Side-chain replacements in an antibody Fv directed at P78833

The target is the protein with UniProt accession P78833: MSFPASTHVYIAKIIGKKGEGDKILDLLSKVNEHVLKSEPFTKTYYFARDAKNPDYIFGLELYDSKEVLENSHKTSNPFLAFANYLTSTHAPLAEPLQLLNFKVVDGHLDKDNLGPDAKDYVLYTEYTGDSATLKQQLTVNPKADTSLIIHSLDDPSLYAVVTRYSKSGIEPGPAEISGATSVSQQVIYSGVGFLNRP

The starting antibody Fv, numbered sequentially along each chain, is: VH: QVQLQQWGAGLLKPSETLSLTCAVYGGSFSSYYWSWIRQPPGKGLEWIGEIYYSGYTNYNPSLKSRVTISVETSKNQFSLKLSSVTAADTAVYYCARERYDYGYLDYWGRGTLVTVSS VL: DIEMTQSPDSLAVSLGERATINCRSSQSVLYSSNNKNYLAWYQQNPGQPPKLLIYWASTRESGVPDRFSGSGSGTDFTLTISSLQAEDVAVYYCQQYYSYPRTFGQGTKVEIK

The two are predicted to dock like this:
């Protein structure tokens, strides 16, 4: 039981226009510095590039409660600077920002304290299917550095899994899940931030 | 000041479906979970389940096969249905607000006694 | 499920004396990452709904008299009423909110001796 039931999870999908990934990550690194220093109830703040599209930024954020997100994080100056850039007349996004809300079903984060090492990668896998069946079939991998199972607050058919292995060169595909009607997976490289607070 | 008002039928026969509604006044419906708790006469409290304003639910596994909690967000209301009742379901039923998503309950309705006859 | 066990089931205390209620969880409700105990206390006066007294094991809800205090950590918790008043005749419940399902202790009835 690694997380209290109150834990709130955001998955951010930030799809920048060509060439915008560097600026987006730079702004997020400044937000991360503030989060580390001043937001002790933010447990994960990790942003990294999609392996196929370097201007697509994947984000994983964990808060002790949605109240932490709403009353602490969103009011910080570095966050406001980042948010203002995304909504500026420069229009750096190719698609509207997606912020997906989840609850933790089970799992752990960065248990080996590996940090956002560029030699490692994170797998983000979405499963759609029968909610009860997916809940029964999705299991934590205790040998993974990160193995997090999350369930959408807005779409009961949607589960996701975040995994990270400490050994390079071993790339498990999506687990076969008989209850899934669709599966999609994203390979995530090169990040800023943290998966677990150092 | 947040107020929770609850209503529904108080007398049922075995095998019927319990149906209760709770309306929320004087506060935001969003950003909170809304809960149902029951208390058999002279006994302790049992958490039935909760619902987020988006419709996301969590149920007590002991009741999950018979329980449905729903929201009517446009009316700031949430409801409880418990199917196939027996005498063991006789209890005072409370609606309550969970403070954000933390898990403790800061406002409670007055309760509705539901009696399942023989 | 995290089981919550209170002791005693009932107690009688003279007016102005200290009442002590214990609550034990079958698993730790302390989240080490934020150093918070996911534990609340409720008061239920006769014929009334429960009322929140304490959350995070030791934080008093607004409007609750300071004679009520909570303490403990991990698996063992205590509610103390430092000087019992007539209006404190009630059943008291602890509740964990660390995990699903939410679970309550069986209750402790406090009466005037």
């Amino acid at each position: 039981m690694s997380f209290p039931a109150s834990t709130h999870v955001y998955i951010a999908k930030i799809i920048g226009k060509k060439g915008e990934g560097d600026k987006i990550l730079d702004l997020l690194s400044k937000v991360n510095e503030h989060v580390l220093k001043s937001e002790p109830f933010t447990k994960t703040y990790y942003f990294a590039r999609d392996a196929k599209n370097p201007d697509y930024i994947f984000g994983l954020e964990l808060y002790d409660s949605k109240e932490v997100l709403e009353n602490s994080h969103k009011t910080s100056n570095p966050f406001l600077a980042f948010a203002n850039y995304l909504t500026s007349t420069h229009a750096p996004l190719a698609e509207p920002l997606q912020l997906l809300n989840f609850k933790v079903v089970d799992g752990h984060l960065d248990k080996d304290n590996l940090g956002p090492d560029a030699k490692d990668y994170v797998l983000y896998t979405e499963y759609t299917g029968d909610s009860a069946t997916l809940k029964q079939q999705l299991t934590v991998n205790p040998k993974a550095d990160t193995s997090l199972i999350i369930h959408s607050l807005d779409d009961p058919s949607l589960y996701a899994v975040v995994t990270r292995y400490s050994k390079s060169g071993i790339e498990p595909g999506p687990a076969e899940i008989s209850g899934a009607t669709s599966v999609s997976q994203q390979v995530i490289y090169s990040g800023v931030g943290f998966l677990n607070r150092p | 000041q947040v107020q929770l008002q609850q209503w529904g039928a108080g007398l049922l026969k075995p095998s019927e479906t319990l149906s209760l509604t709770c309306a929320v006044y004087g506060g935001s419906f969003s950003s909170y979970y809304w809960s149902w708790i029951r208390q058999p006469p002279g006994k302790g409290l049992e958490w039935i389940g909760e619902i987020y304003y988006s419709g996301y639910t969590n149920y007590n596994p002991s009741l999950k096969s018979r329980v449905t909690i729903s929201v009517e967000t446009s009316k700031n209301q949430f409801s409880l249905k418990l199917s196939s009742v027996t005498a063991a379901d006789t209890a005072v039923y409370y609606c309550a607000r969970e403070r954000y998503d933390y898990g403790y309950l800061d406002y409670w309705g007055r309760g509705t006694l539901v009696t399942v006859s023989s | 499920d995290i089981e919550m066990t209170q002791s005693p089931d009932s107690l009688a205390v003279s007016l102005g004396e200290r009442a002590t209620i214990n609550c034990r969880s079958s698993q730790s409700v302390l989240y080490s990452s934020n150093n918070k105990n996911y534990l609340a206390w409720y008061q239920q006066n006769p014929g009334q709904p429960p009322k929140l007294l304490i959350y995070w094991a030791s934080t008093r809800e607004s409007g609750v008299p300071d004679r009520f205090s909570g303490s403990g950590s991990g698996t063992d918790f205590t509610l103390t009423i430092s000087s019992l008043q007539a209006e404190d005749v009630a059943v008291y419940y602890c509740q964990q909110y660390y995990s699903y399902p939410r679970t309550f202790g069986q209750g402790t009835k406090v009466e005037i001796k």

All structures and effects described here are computed, and none has been confirmed by experiment.

The first candidate combines heavy Ser54→Leu/Tyr102→Leu with light Tyr38→Ile. In the starting design, which serves as the reference, heavy Ser54 hydrogen-bonds to the backbone of target Leu153, heavy Tyr102 bonds to target Glu67, and light Tyr38 rests on target Pro4. The candidate is expected to be a far weaker binder. It has no reliable pose, so the loss of two hydrogen-bonding hydroxyls is only a possible cause.

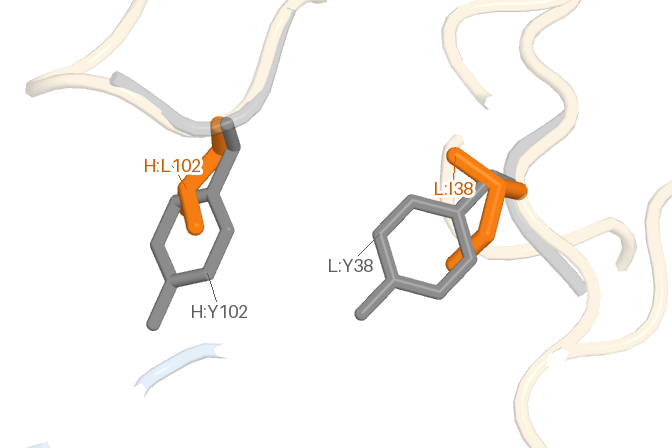
Heavy Tyr102→Leu and light Tyr38→Ile are shown with the old binder laid onto the new pose, old side chains gray, new ones orange and target residues, wherever drawn, blue. Throughout, dashed lines are the polar contacts of just the one model drawn; the discussion ignores those that don't recur across predictions.

Heavy Tyr102→His comes next, with light Ser33→Asp/Tyr97→Trp. The heavy tyrosine lies against target Ser65 and Glu67, light Ser33 meets target Lys43, and light Tyr97 grazes target Ala5. A much weaker binder is expected. No dependable pose emerges, and the three effects cannot be separated.

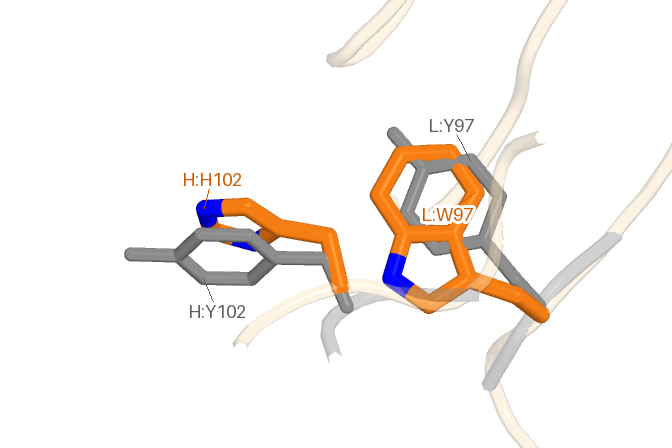
Heavy Tyr102→His and light Tyr97→Trp appear with the binders superimposed.

Heavy Tyr52→Trp/Tyr53→His is paired with light Arg102→Tyr. Heavy Tyr52 hydrogen-bonds to target Lys66 and touches Leu153, heavy Tyr53 has no stable partner, and light Arg102 just reaches target Ala5. Expected to be a stronger binder, this candidate becomes the reference. Heavy Trp52 leans on target Lys66, heavy His53 stays free, light Tyr102 covers target Ala5, and light Tyr98 gains a hydrogen bond to target Ser2. A ring may suit alanine's methyl group better than a charge does, although no replacement is isolated.

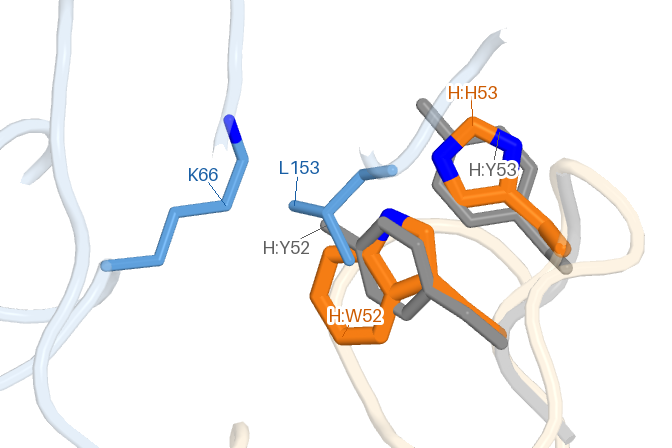
Heavy Tyr52→Trp/Tyr53→His is drawn with target Lys66 and Leu153.

Light Asn34→Asp alters an amide that touches target Phe41 and hydrogen-bonds to Asp64. The result is expected to be a far weaker binder, with no trustworthy pose. Aspartate probably fails because it cannot donate that bond and brings one negative charge up to another.

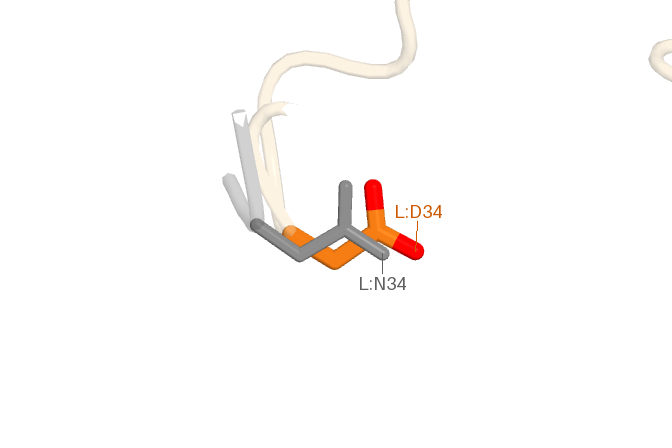
Light Asn34→Asp appears with the binders superimposed.

Heavy Ser31→Arg/Trp52→Tyr/His53→Tyr changes the tryptophan on target Lys66 and two residues without lasting contacts. The expectation is a much weaker binder. The antibody docks differently, with heavy Tyr52 on target Pro142 and heavy Tyr53 brushing target Thr139. Since both tyrosines fit the starting pose, the arginine is the likeliest cause.

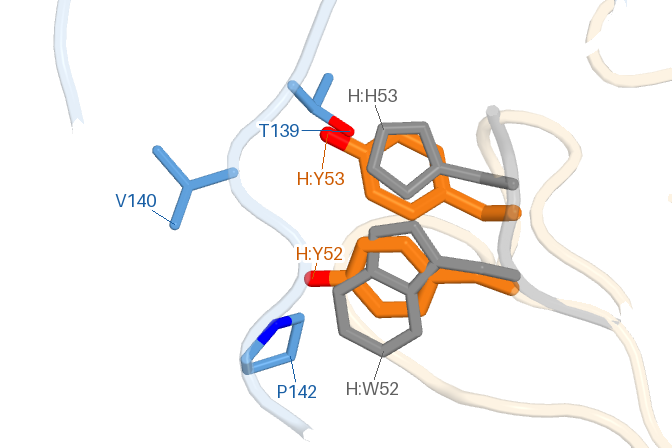
Heavy Trp52→Tyr/His53→Tyr is shown in overlay with target Thr139, Val140 and Pro142.

In heavy Trp52→Tyr/Tyr102→Trp, the outgoing tryptophan touches target Lys66, and the outgoing tyrosine touches target Ser65 and Glu67. This candidate is expected to be a stronger binder and is carried forward. Heavy Tyr52 again spans target Lys66 and Leu153, while heavy Trp102 keeps the hydrogen bond to target Glu67 and extends to Ser6, Asp64 and Val68. Salt bridges form from heavy Arg99 to target Glu67 and from heavy Asp101 to target Lys103. The indole plausibly helps by covering more surface while still donating a bond, though the restored tyrosine may contribute.

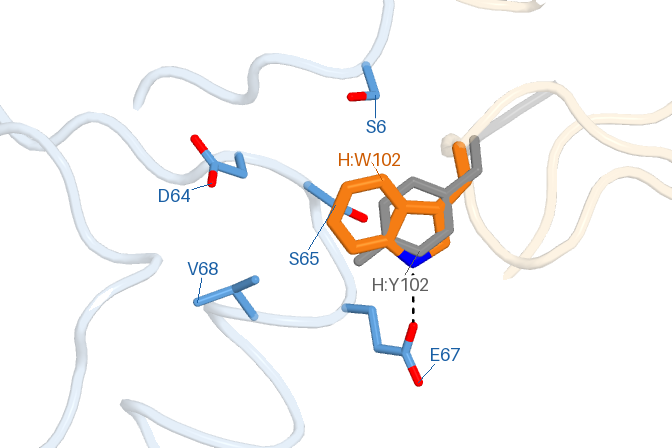
Heavy Tyr102→Trp is drawn with target Ser6, Asp64, Ser65, Glu67 and Val68.

Heavy Asn58→Asp/Lys64→Gln and light Asn35→Tyr involve residues with no firm contacts, although heavy Lys64 lies near the like-charged target Lys135. An equally strong binder, or nearly so, is expected, and the reference stands. The new side chains find no partners and both recent salt bridges disappear, perhaps offsetting any relief of repulsion.

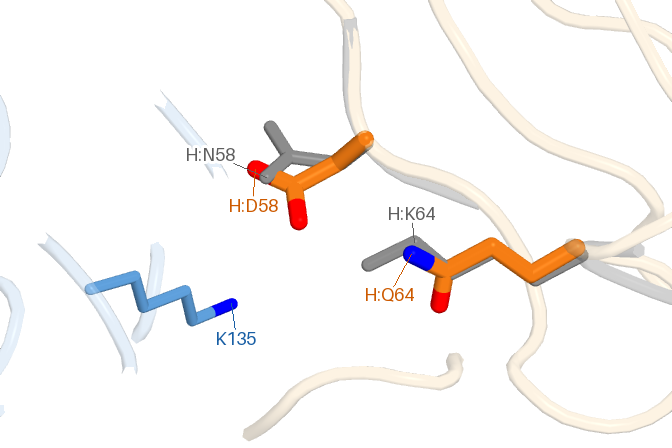
Heavy Asn58→Asp/Lys64→Gln is drawn with target Lys135.

Heavy Trp102→Tyr accompanies light Ser33→Asp/Lys36→Phe/Tyr100→Met. The tryptophan covers the patch around target Ser65, and the light residues meet target Lys43, Phe41 and Ala5, respectively. This combination is expected to be a weaker binder. Light Asp33 forms a salt bridge with target Lys43 and the other light replacements keep their partners, but heavy Tyr102 does not reach target Asp64 or Val68, and heavy Arg99 loses its bridge. The smaller ring is one possible cause among the four changes.

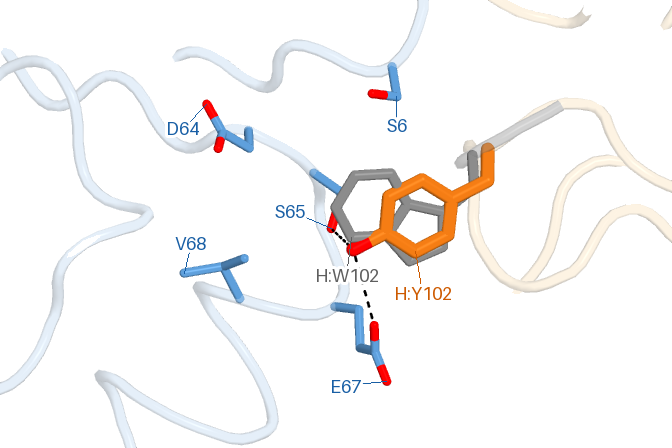
Heavy Trp102→Tyr is drawn with target Ser6, Asp64, Ser65, Glu67 and Val68.

Heavy Ser31→Asp/Tyr33→Phe/Asn58→Tyr/Lys64→Gln joins light Tyr102→Trp. Beforehand, heavy Ser31 grazes target Lys66, heavy Tyr33 rests on target Lys103, heavy Asn58 is free, heavy Lys64 sits near target Lys135, and light Tyr102 covers target Ala5. A stronger binder is expected, and all five replacements enter the reference. Light Trp102 stays on target Ala5, heavy Phe33 and Tyr58 only skim target Leu153 and Lys103, respectively, and heavy Tyr56 gains a hydrogen bond to target His151. Heavy Asp31 and Gln64 hold no stable contacts but may favor this lysine-bearing surface by making the antibody less positive.

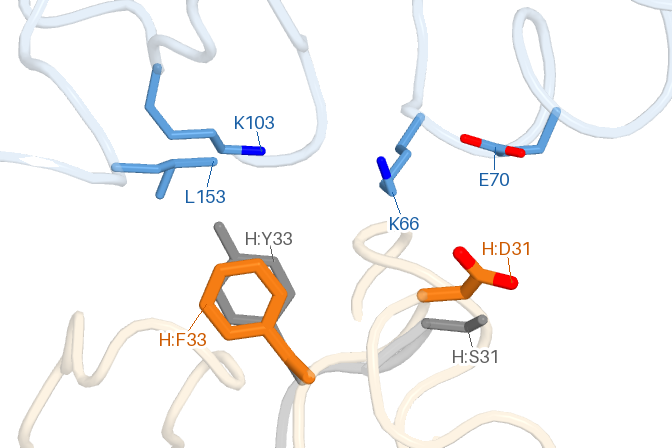
Heavy Ser31→Asp/Tyr33→Phe is drawn with target Lys66, Glu70, Lys103 and Leu153.

Light Ser99→Thr adds a methyl group to a residue that scarcely reaches target Ala5. The candidate is expected to be neither a stronger nor a weaker binder and is set aside. Threonine remains just as peripheral, which may explain the indifference, despite a new salt bridge between heavy Asp31 and target Lys66.

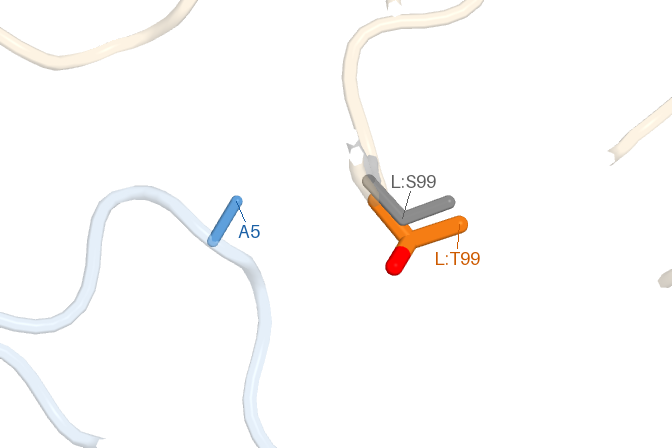
Light Ser99→Thr is drawn with target Ala5.

Light Tyr31→Met removes a ring lying against target Pro4. This alone is expected to give a far weaker binder, and no reliable pose is found. Aromatic faces stack well on proline, and flexible methionine probably cannot substitute.

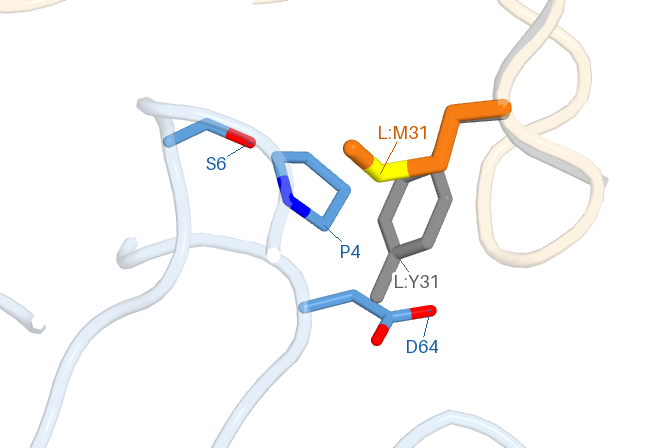
Light Tyr31→Met is shown in overlay with target Pro4, Ser6 and Asp64.

Heavy Tyr58→Asp is combined with light Ser33→Asp/Ser99→Thr. Light Ser33 rests on target Lys43, while heavy Tyr58 and light Ser99 graze target Lys103 and Ala5. Expected binding is about unchanged, so the reference remains. Light Asp33 forms a salt bridge with target Lys43, but heavy Tyr56 loses target His151 and Ser152, and these effects may cancel.

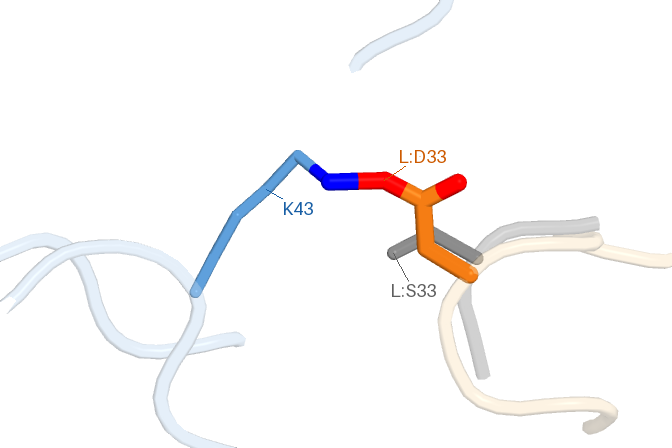
Light Ser33→Asp is drawn with target Lys43.

Another candidate carries only heavy Tyr58→Asp and light Ser99→Thr, altering the same marginal contacts with target Lys103 and Ala5. It is expected to be a comparable binder and is not kept. Heavy Asp58 has no stable partner, and light Thr99 still skims target Ala5. Comparison with the preceding candidate suggests that the light Asp33 bridge adds little overall.

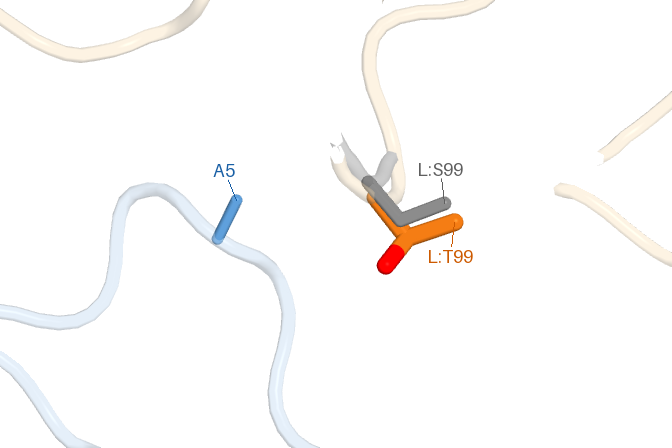
Light Ser99→Thr appears beside target Ala5.

Heavy Tyr52→Gln and light Asn34→Arg replace the ring on target Lys66 and Leu153 and the amide on target Phe41 and Asp64. A far weaker binder is expected, without a dependable pose. Arginine may be too long for this site despite its complementary charge, or the lost ring may be responsible.

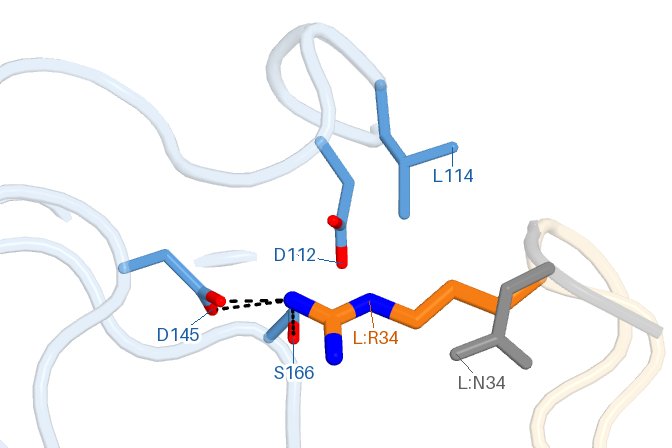
Light Asn34→Arg is shown in overlay with target Asp112, Leu114, Asp145 and Ser166.

The best design overall carries heavy Ser31→Asp/Tyr33→Phe/Tyr53→His/Asn58→Tyr/Lys64→Gln/Tyr102→Trp and light Arg102→Trp, and is expected to be a far stronger binder than the start: VH: QVQLQQWGAGLLKPSETLSLTCAVYGGSFSDYFWSWIRQPPGKGLEWIGEIYHSGYTYYNPSLQSRVTISVETSKNQFSLKLSSVTAADTAVYYCARERYDWGYLDYWGRGTLVTVSS VL: DIEMTQSPDSLAVSLGERATINCRSSQSVLYSSNNKNYLAWYQQNPGQPPKLLIYWASTRESGVPDRFSGSGSGTDFTLTISSLQAEDVAVYYCQQYYSYPWTFGQGTKVEIK

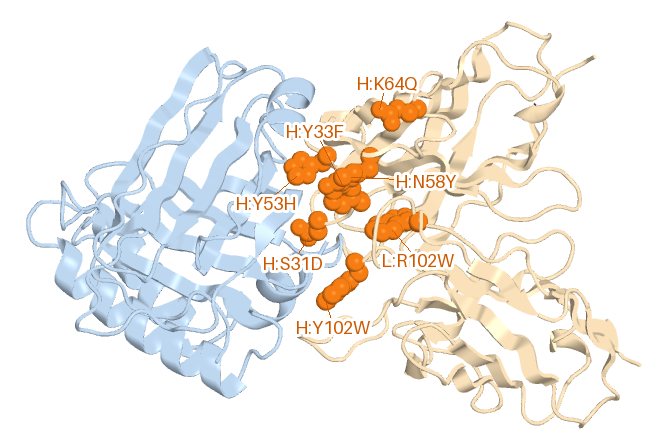
The final complex shows the target in pale blue, the binder in pale orange and the replaced side chains as orange spheres.

Against this target, the predictions favor aromatic side chains supported by well-placed polar groups. In the heavy chain, they favor tryptophan at 102 over target Asp64, Ser65, Glu67 and Val68, with heavy Arg99 and Asp101 forming salt bridges and heavy Tyr52 and Tyr56 resting on target Leu153. In the light chain, they favor rings around target Pro4 and Ala5, most clearly light Tyr31, and a compact, neutral hydrogen-bond donor at 34 facing target Asp64. Light position 99 accepts serine or threonine, and an extra salt bridge to target Lys43 offers little. The clearest choices to avoid are aspartate at light 34 and methionine at light 31; arginine at heavy 31 and smaller residues at heavy 102 also look unfavorable, though only on the evidence of combined replacements.